The target was a flagellar FliJ family protein from Lachnospiraceae, possibly a single domain of it. Its binding site was a helical surface on which a patch of aromatic and aliphatic side chains lay among charged residues, many of them glutamates.

Target sequence: MKKFFFSLDTVLNYKEQVLDGLKAEHARILAKVRECERTIETMEEEHRRCTIEFRNSRMSGMKICDIHTYENYLEALGIKIKKKYEELAKLQEKEEAKRNEVVEAKKKLPP

Starting nanobody sequence: DVQLQASGGGSVQAGGSLRLSCVASQNIDSFKLMGWYRQVPGSQRERVALIFPWGTEYAGSVEGRFTISRDNAKNSIYLQMNNLKPEDSAVYYCRAGLRRSYWGQGTQVTVSS

Here is the predicted structure of the unmutated complex.
């Protein structure tokens, strides 16, 4: 009686520990996805703001060195934004895969 | 919810071309990250091509042969696939969204030698 009861409790506890670990991993990945999304939003807003500032300054007249400064900054920021979109896609793939692992682990537990 | 309908798959000989289409049930102007993925049975889906406001990105195995594009007026994205190889055979899926991802139904591409 105790032997069979103990063996069933051990299996259930193991499955619950596996599920809790997967949930924690998923939460960490999801946090990285959200941080990446916020970073993109911030960088896109900065790029838009600087684009407007550059156009307004050109209309008022600018030194050639200041034109190059704006152009170099906007190009560099655009490259950073592009790389962040690539990073986001990879994070979303990992998040989705881990979410599916959580769902599958839940199916192995009683309701 | 957004529904995505992928089409344009089929059978071609190696070296051939296909153009995949993915039509959204809604306006796609707000979707900043869209793309194409493919899956061979027994494997996970792999990223093929991405399109976003700052450019495009391709898997190394398809760069130079595939071109992703989008047409907001038609609520569509496309994948032009040139110089197809047998290893390109897979089910192709379109994906759209930023905070929530939406997937289309797959379209089969089969490339025979």
């Amino acid at each position: 009686m105790k032997k069979f009861f103990f063996s069933l409790d051990t299996v259930l506890n193991y499955k619950e520990q596996v599920l809790d670990g997967l949930k924690a991993e998923h939460a960490r990945i999801l946090a990285k996805v959200r941080e990446c999304e916020r970073t993109i939003e911030t960088m896109e807003e900065e790029h838009r703001r600087c684009t407007i500032e550059f156009r307004n300054s050109r209309m008022s007249g600018m030194k050639i060195c200041d034109i190059h400064t704006y152009e170099n900054y906007l190009e560099a920021l655009g490259i950073k934004i592009k790389k962040k979109y690539e990073e986001l896609a990879k994070l979303q793939e990992k998040e989705e895969a881990k979410r599916n692992e959580v769902v599958e682990a839940k199916k192995k537990l009683p309701p | 919810d957004v529904q995505l309908q992928a089409s344009g798959g089929g059978s071609v000989q190696a070296g051939g071309s296909l153009r995949l289409s993915c039509v959204a049930s809604q306006n796609i102007d707000s979707f900043k990250l869209m793309g194409w993925y493919r899956q061979v049975p027994g494997s996970q889906r792999e990223r093929v091509a991405l399109i976003f406001p700052w450019g495009t990105e391709y898997a190394g195995s398809v760069e130079g042969r595939f071109t992703i594009s989008r047409d907001n007026a038609k609520n569509s994205i496309y994948l032009q696939m040139n110089n197809l190889k047998p290893e390109d055979s897979a089910v192709y899926y379109c994906r759209a969204g930023l905070r929530r991802s939406y997937w289309g139904q797959g379209t089969q591409v089969t490339v025979s030698s």

All structures and changes in binding described here were computed, and none was checked by measurement. Numbering runs sequentially along each chain, without an antibody scheme.

In the starting model, the binder's K32 and L33 in CDR1 and F52 and W54 in CDR2 gathered around target Y85, while L98 in CDR3 rested on target L88. The binder's framework also took part, with Y37 and R47 meeting target E93 and W103 meeting target E96. This design served as the first running best.

Due to K32W/R99N, the predicted interaction was undermined. Binder K32 had formed a salt bridge with target E44, and R99 in CDR3 had sat near target R34. The mutant adopted a different pose, with the tryptophan against target R49, C50, E53, Y70 and Y73 and the asparagine hydrogen-bonded to target S57. Losing the lysine's charge may have loosened the original pose, although the two swaps were not separated.

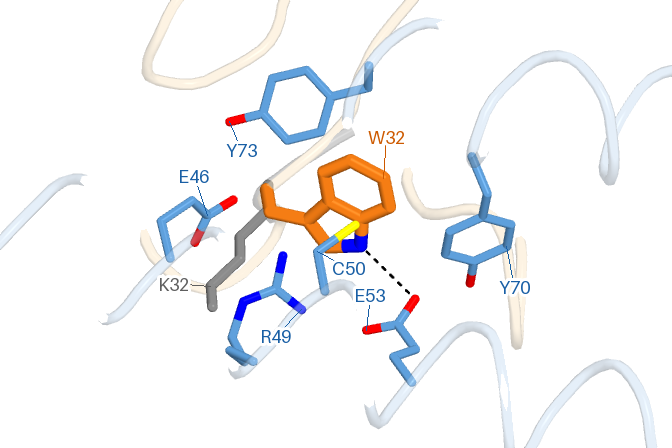
K32W is shown near target E46, R49, C50, E53, Y70 and Y73, with the old binder laid onto the new pose, the old side chain gray, the new one orange and target residues blue. Each close-up shows one of several predicted models, with close polar atoms joined by dashes; some don't hold up in repeat predictions, and the text doesn't count them.

Relative to the running best, L33T/R95Q made the nanobody a poorer predicted binder. Binder L33 had lain against target Y85, L88 and A89; threonine lost A89 and hydrogen-bonded to target Q92. In CDR3, glutamine traded R95's salt bridge with target E96 for a hydrogen bond to Q92. The new polar contacts apparently did not repay the lost packing and charge pairing.

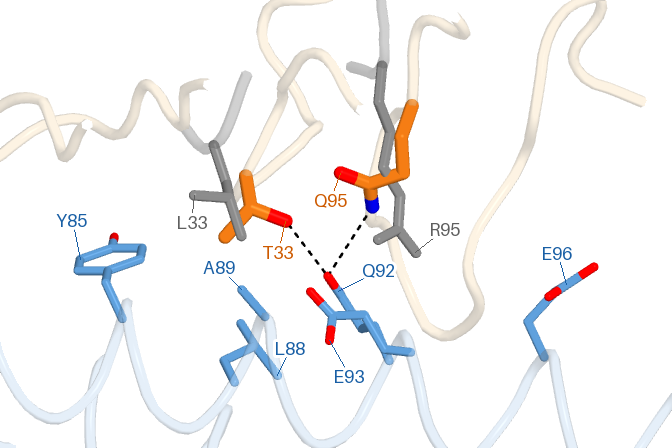
L33T and R95Q are shown with target Y85, L88, A89, Q92, E93 and E96.

For the L33F/F52M mutant, binding was expected to be far weaker than the running best's. The binder's leucine had fitted the hydrophobic patch, and its F52 had leaned on target K82 and Y85. No reliable pose emerged, so there were no new contacts to interpret. A ring at position 33 may have been too bulky, but either swap could have contributed.

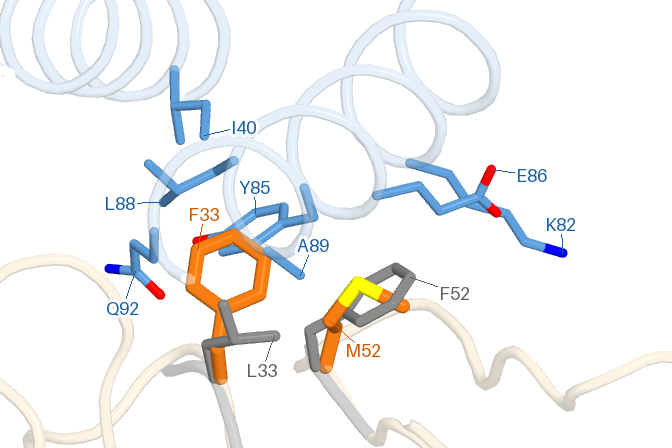
L33F and F52M are laid onto the earlier design's pose, near target K82, Y85, L88 and A89.

With P53N, predicted binding moved downward. This CDR2 proline had only grazed target Y85, and asparagine found no lasting partner. Elsewhere, binder L50 left target A89 and binder R95 lost its bridge to target E96, though binder R99 gained one to target E41. Since proline restrains the backbone, an indirect effect on loop shape was plausible.

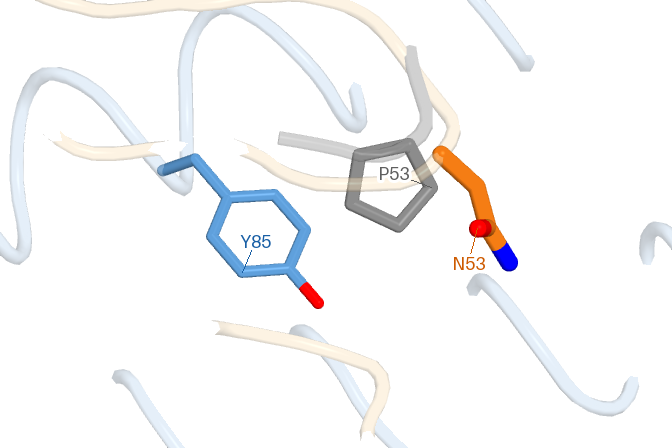
P53N is shown beside target Y85.

Due to L33V alone, the modelled interaction was severely undermined. The binder's leucine had spanned target Y85, L88 and A89, whereas the mutant could not be placed with confidence. Valine is also hydrophobic, but it is shorter and branches closer to the backbone. Together with the threonine and phenylalanine mutants, this suggested that the patch required leucine's particular reach and shape.

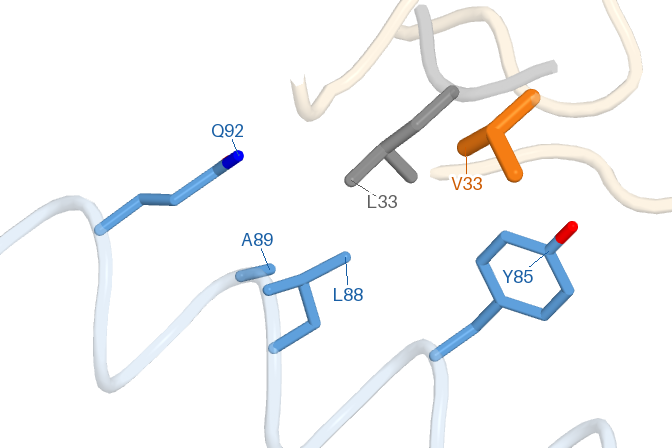
L33V is shown with target Y85, L88, A89 and Q92.

Compared with the running best, R99Q gave a poorer binder in the prediction. Glutamine removed the positive charge beside target R34 and made only glancing contact with it, which might have seemed a relief. However, binder L98 slipped off target L88, and binder R47 no longer rested on target K90. The contacts at position 99 itself did not explain the decline.

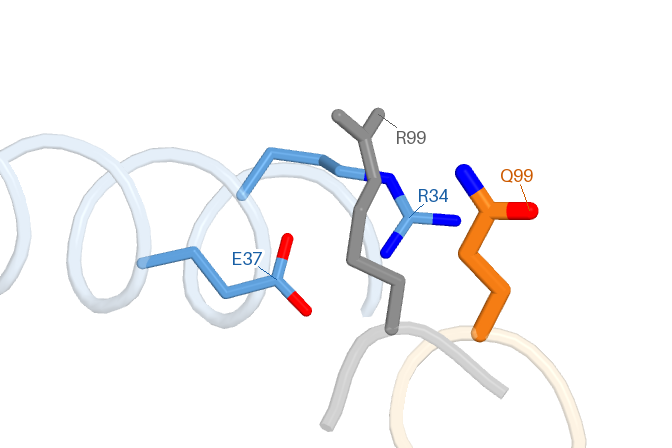
R99Q is shown with target R34 and E37.

For the L98F mutant, binding was expected to be stronger than the running best's. The CDR3 leucine had packed only against target L88. Phenylalanine kept that contact and the backbone hydrogen bond to target Q92, while extending to target E37, I40, E41 and Y85. Its broad ring probably covered surface that leucine had left open. Neighbouring binder R99 also gained a salt bridge to target E41. This mutant became the running best.

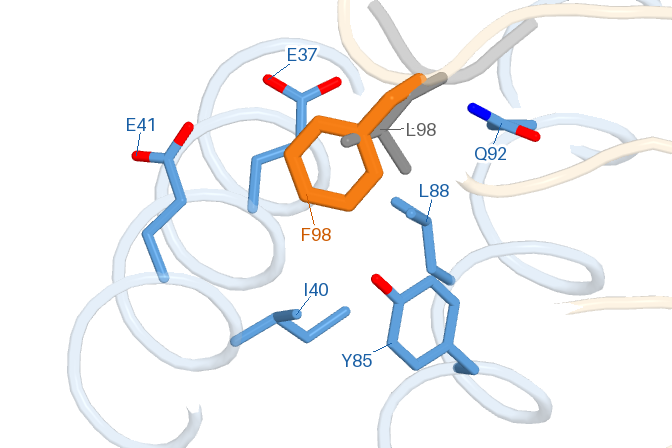
L98F is shown among target E37, I40, E41, Y85, L88 and Q92.

With E57D, predicted binding moved in neither direction. Binder E57, in CDR2, had touched target E86 despite their shared negative charge, and the shorter aspartate did the same. The swap presumably left any repulsion in place, and it was not retained.

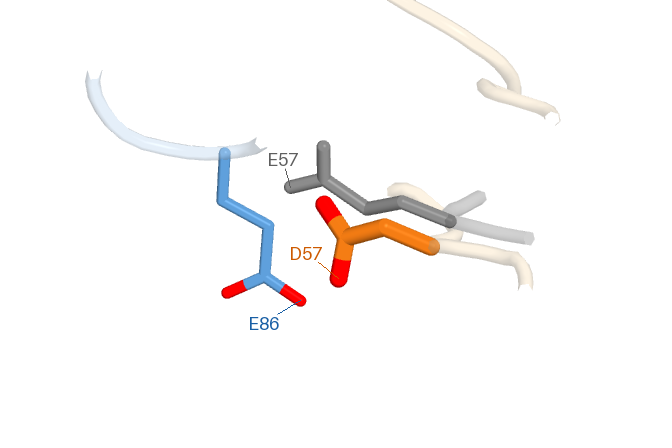
E57D is shown beside target E86.

Due to F52S/S101V, the predicted interaction was reinforced. Serine at binder position 52 stayed against target Y85 but gave up the ring's contact with target K82, which now formed a salt bridge with binder E57. In CDR3, valine settled against target Q92, which S101 had merely brushed. The smaller residue at 52 may have made room for the ion pair while valine added packing, but neither swap was tried alone. Both joined L98F in the running best.

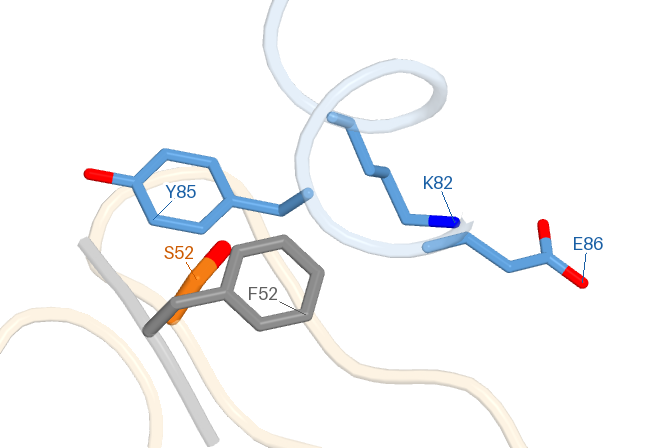
F52S is shown with target K82, Y85 and E86.

Relative to this running best, P53A/E57R made an equivalent predicted binder. Alanine lacked even the proline's faint contact with target Y85. Arginine turned the like-charge encounter with target E86 into a salt bridge, but forfeited the bridge to target K82. With opposite charges so close together on the target, one pairing seemed simply to replace another. Neither swap was kept.

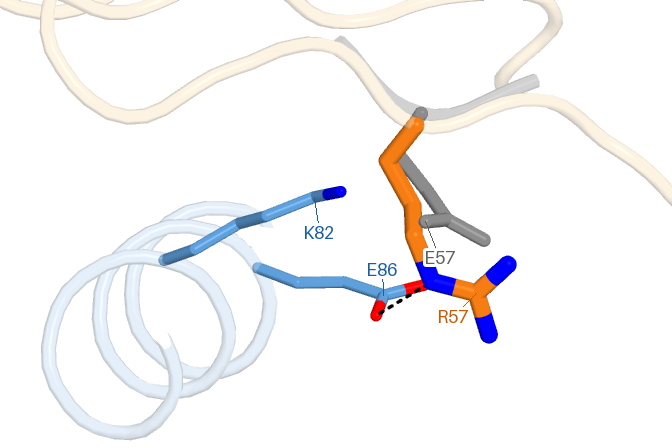
E57R is shown with target K82 and E86.

For the K32R/E57D mutant, binding was expected to be on par with the running best's. Arginine bridged to both target E41 and E44, where lysine had reached only E44. Aspartate lost the bridge to target K82 and remained beside target E86. A gain might have cancelled a loss, or both changes might have mattered little. The running best stood.

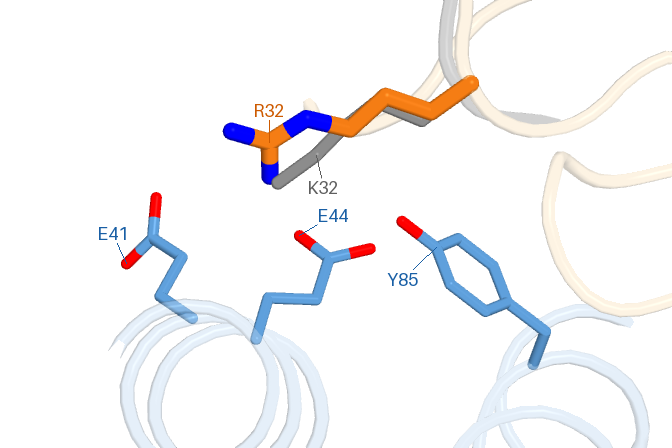
K32R is shown with target E41, E44 and Y85.

With K32R alone, predicted binding held level. The binder's arginine again spanned target E41 and E44 and preserved the packing on target Y85. The added bridge thus brought no evident benefit, perhaps because E41 already had a partner in binder R99, or because exposed ion pairs must compete with water. Lysine was retained.

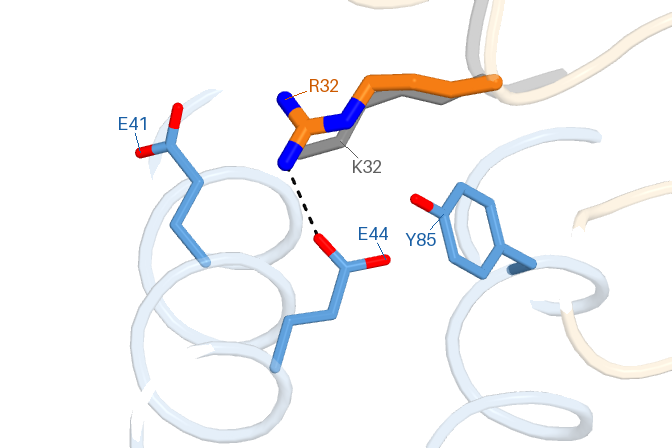
The single swap K32R is shown near target E41, E44 and Y85.

Due to S52A, the computed interaction was undermined. Alanine lay against target Y85 as serine had, and binder P53 now packed there too, so the contacts offered no clear cause. The serine hydroxyl may have supported the loop or suited its polar surroundings. Small size alone did not appear sufficient, and serine stayed.

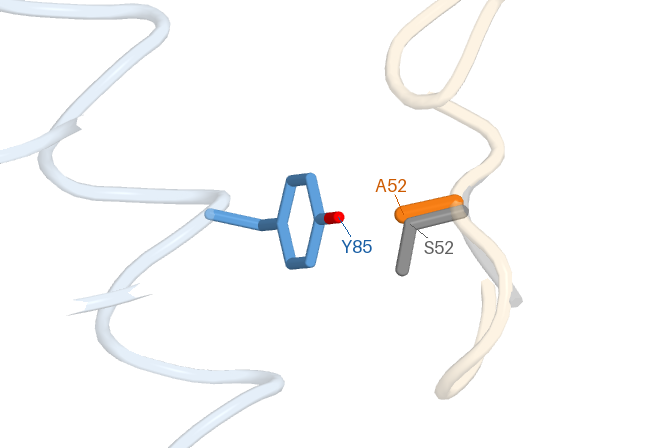
S52A is shown beside target Y85.

Against the running best, K32R/P53E yielded a binder of about equal predicted strength. Arginine paired with target E41 and E44 and added a hydrogen bond to target Y85. The new glutamate, however, sat near the like-charged target E44, and binder L33 lost touch with target L88. These changes were apparently minor or offsetting, and the swaps were not carried forward.

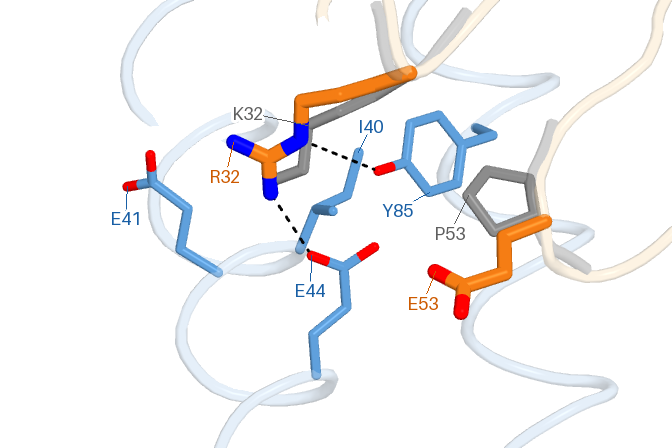
K32R and P53E are shown with target I40, E41, E44 and Y85.

For E57D, now in the background containing F52S/S101V, binding was expected to match the running best's. Aspartate stayed against target E86 but did not reproduce glutamate's bridge to target K82, while binder L50 gained contact with E86. That bridge therefore seemed dispensable, which cast doubt on it as the source of the earlier gain from F52S/S101V. Glutamate remained in place.

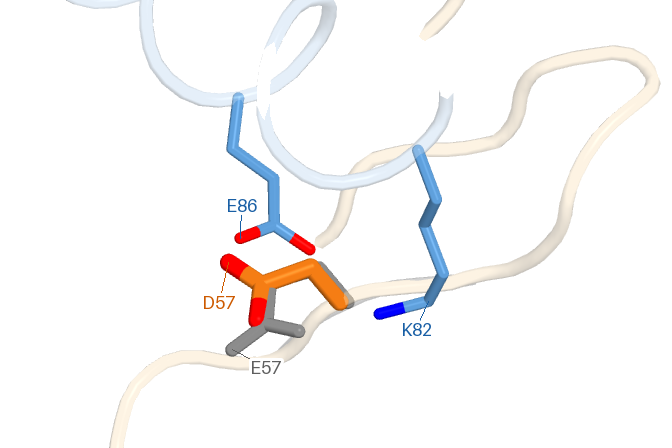
E57D is shown with target K82 and E86.

With F31L/P53E, predicted binding showed no clear shift. Neither phenylalanine nor leucine at binder position 31, in CDR1, engaged the target persistently, nor did the glutamate replacing the proline near target Y85. Binder L33 again lost contact with target L88. Both swapped positions appeared peripheral, and the running best was unchanged.

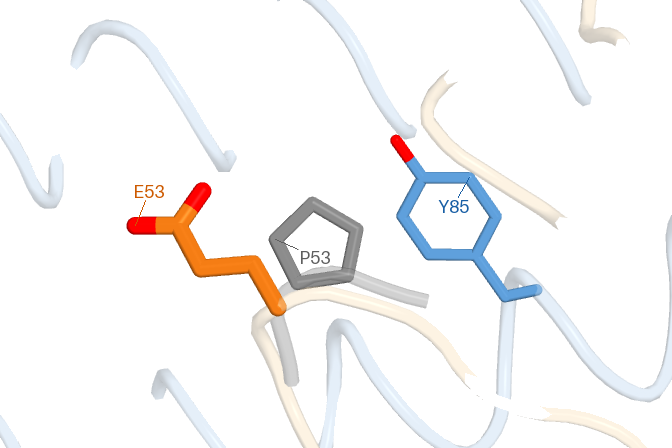
P53E is shown beside target Y85.

The best design overall carried F52S/L98F/S101V. It was predicted to bind far better than the starting nanobody, and its interface was modelled with confidence.

Final sequence: DVQLQASGGGSVQAGGSLRLSCVASQNIDSFKLMGWYRQVPGSQRERVALISPWGTEYAGSVEGRFTISRDNAKNSIYLQMNNLKPEDSAVYYCRAGFRRVYWGQGTQVTVSS

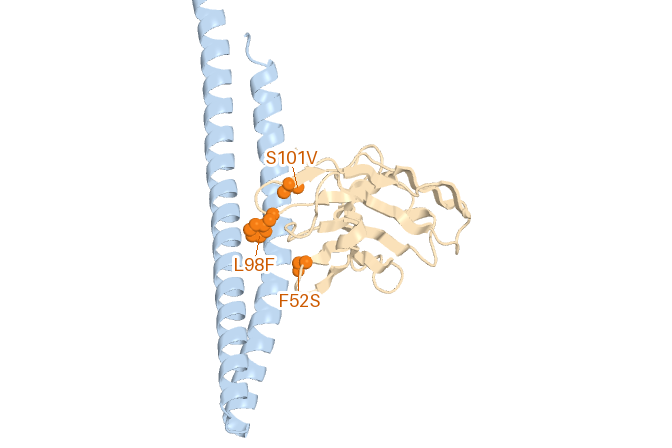
The whole final complex is shown with the target pale blue, the binder pale orange and the side chains that differ from the start as orange spheres.

The predictions favored a binder that covered the patch around target Y85 and L88 with closely fitting hydrophobic side chains: leucine at 33 and phenylalanine at 98, the latter reaching across to target I40. Binder W54, never varied, packed broadly alongside them. Serine at 52 and valine at 101 were favored as a pair, and serine was preferred to alanine.

Around this core, the favored designs faced the target's glutamates with positive charge, using lysine or arginine at binder position 32 for target E44 and arginine at 99 for target E37 and E41. The binder's framework residues Y37, R47 and W103 held target E93 and E96, although their importance went untested. Binder position 57 accepted either acidic residue, or arginine alongside P53A, and position 53 tolerated alanine or glutamate in double mutants.

The predictions argued against valine at binder position 33, asparagine at 53 and glutamine at 99 and, less directly, against threonine or phenylalanine at 33 and tryptophan at 32. Adding or exchanging salt bridges through positions 32 and 57 made little difference, whereas the predicted gains accompanied changes in how the binder packed on and beside the hydrophobic patch.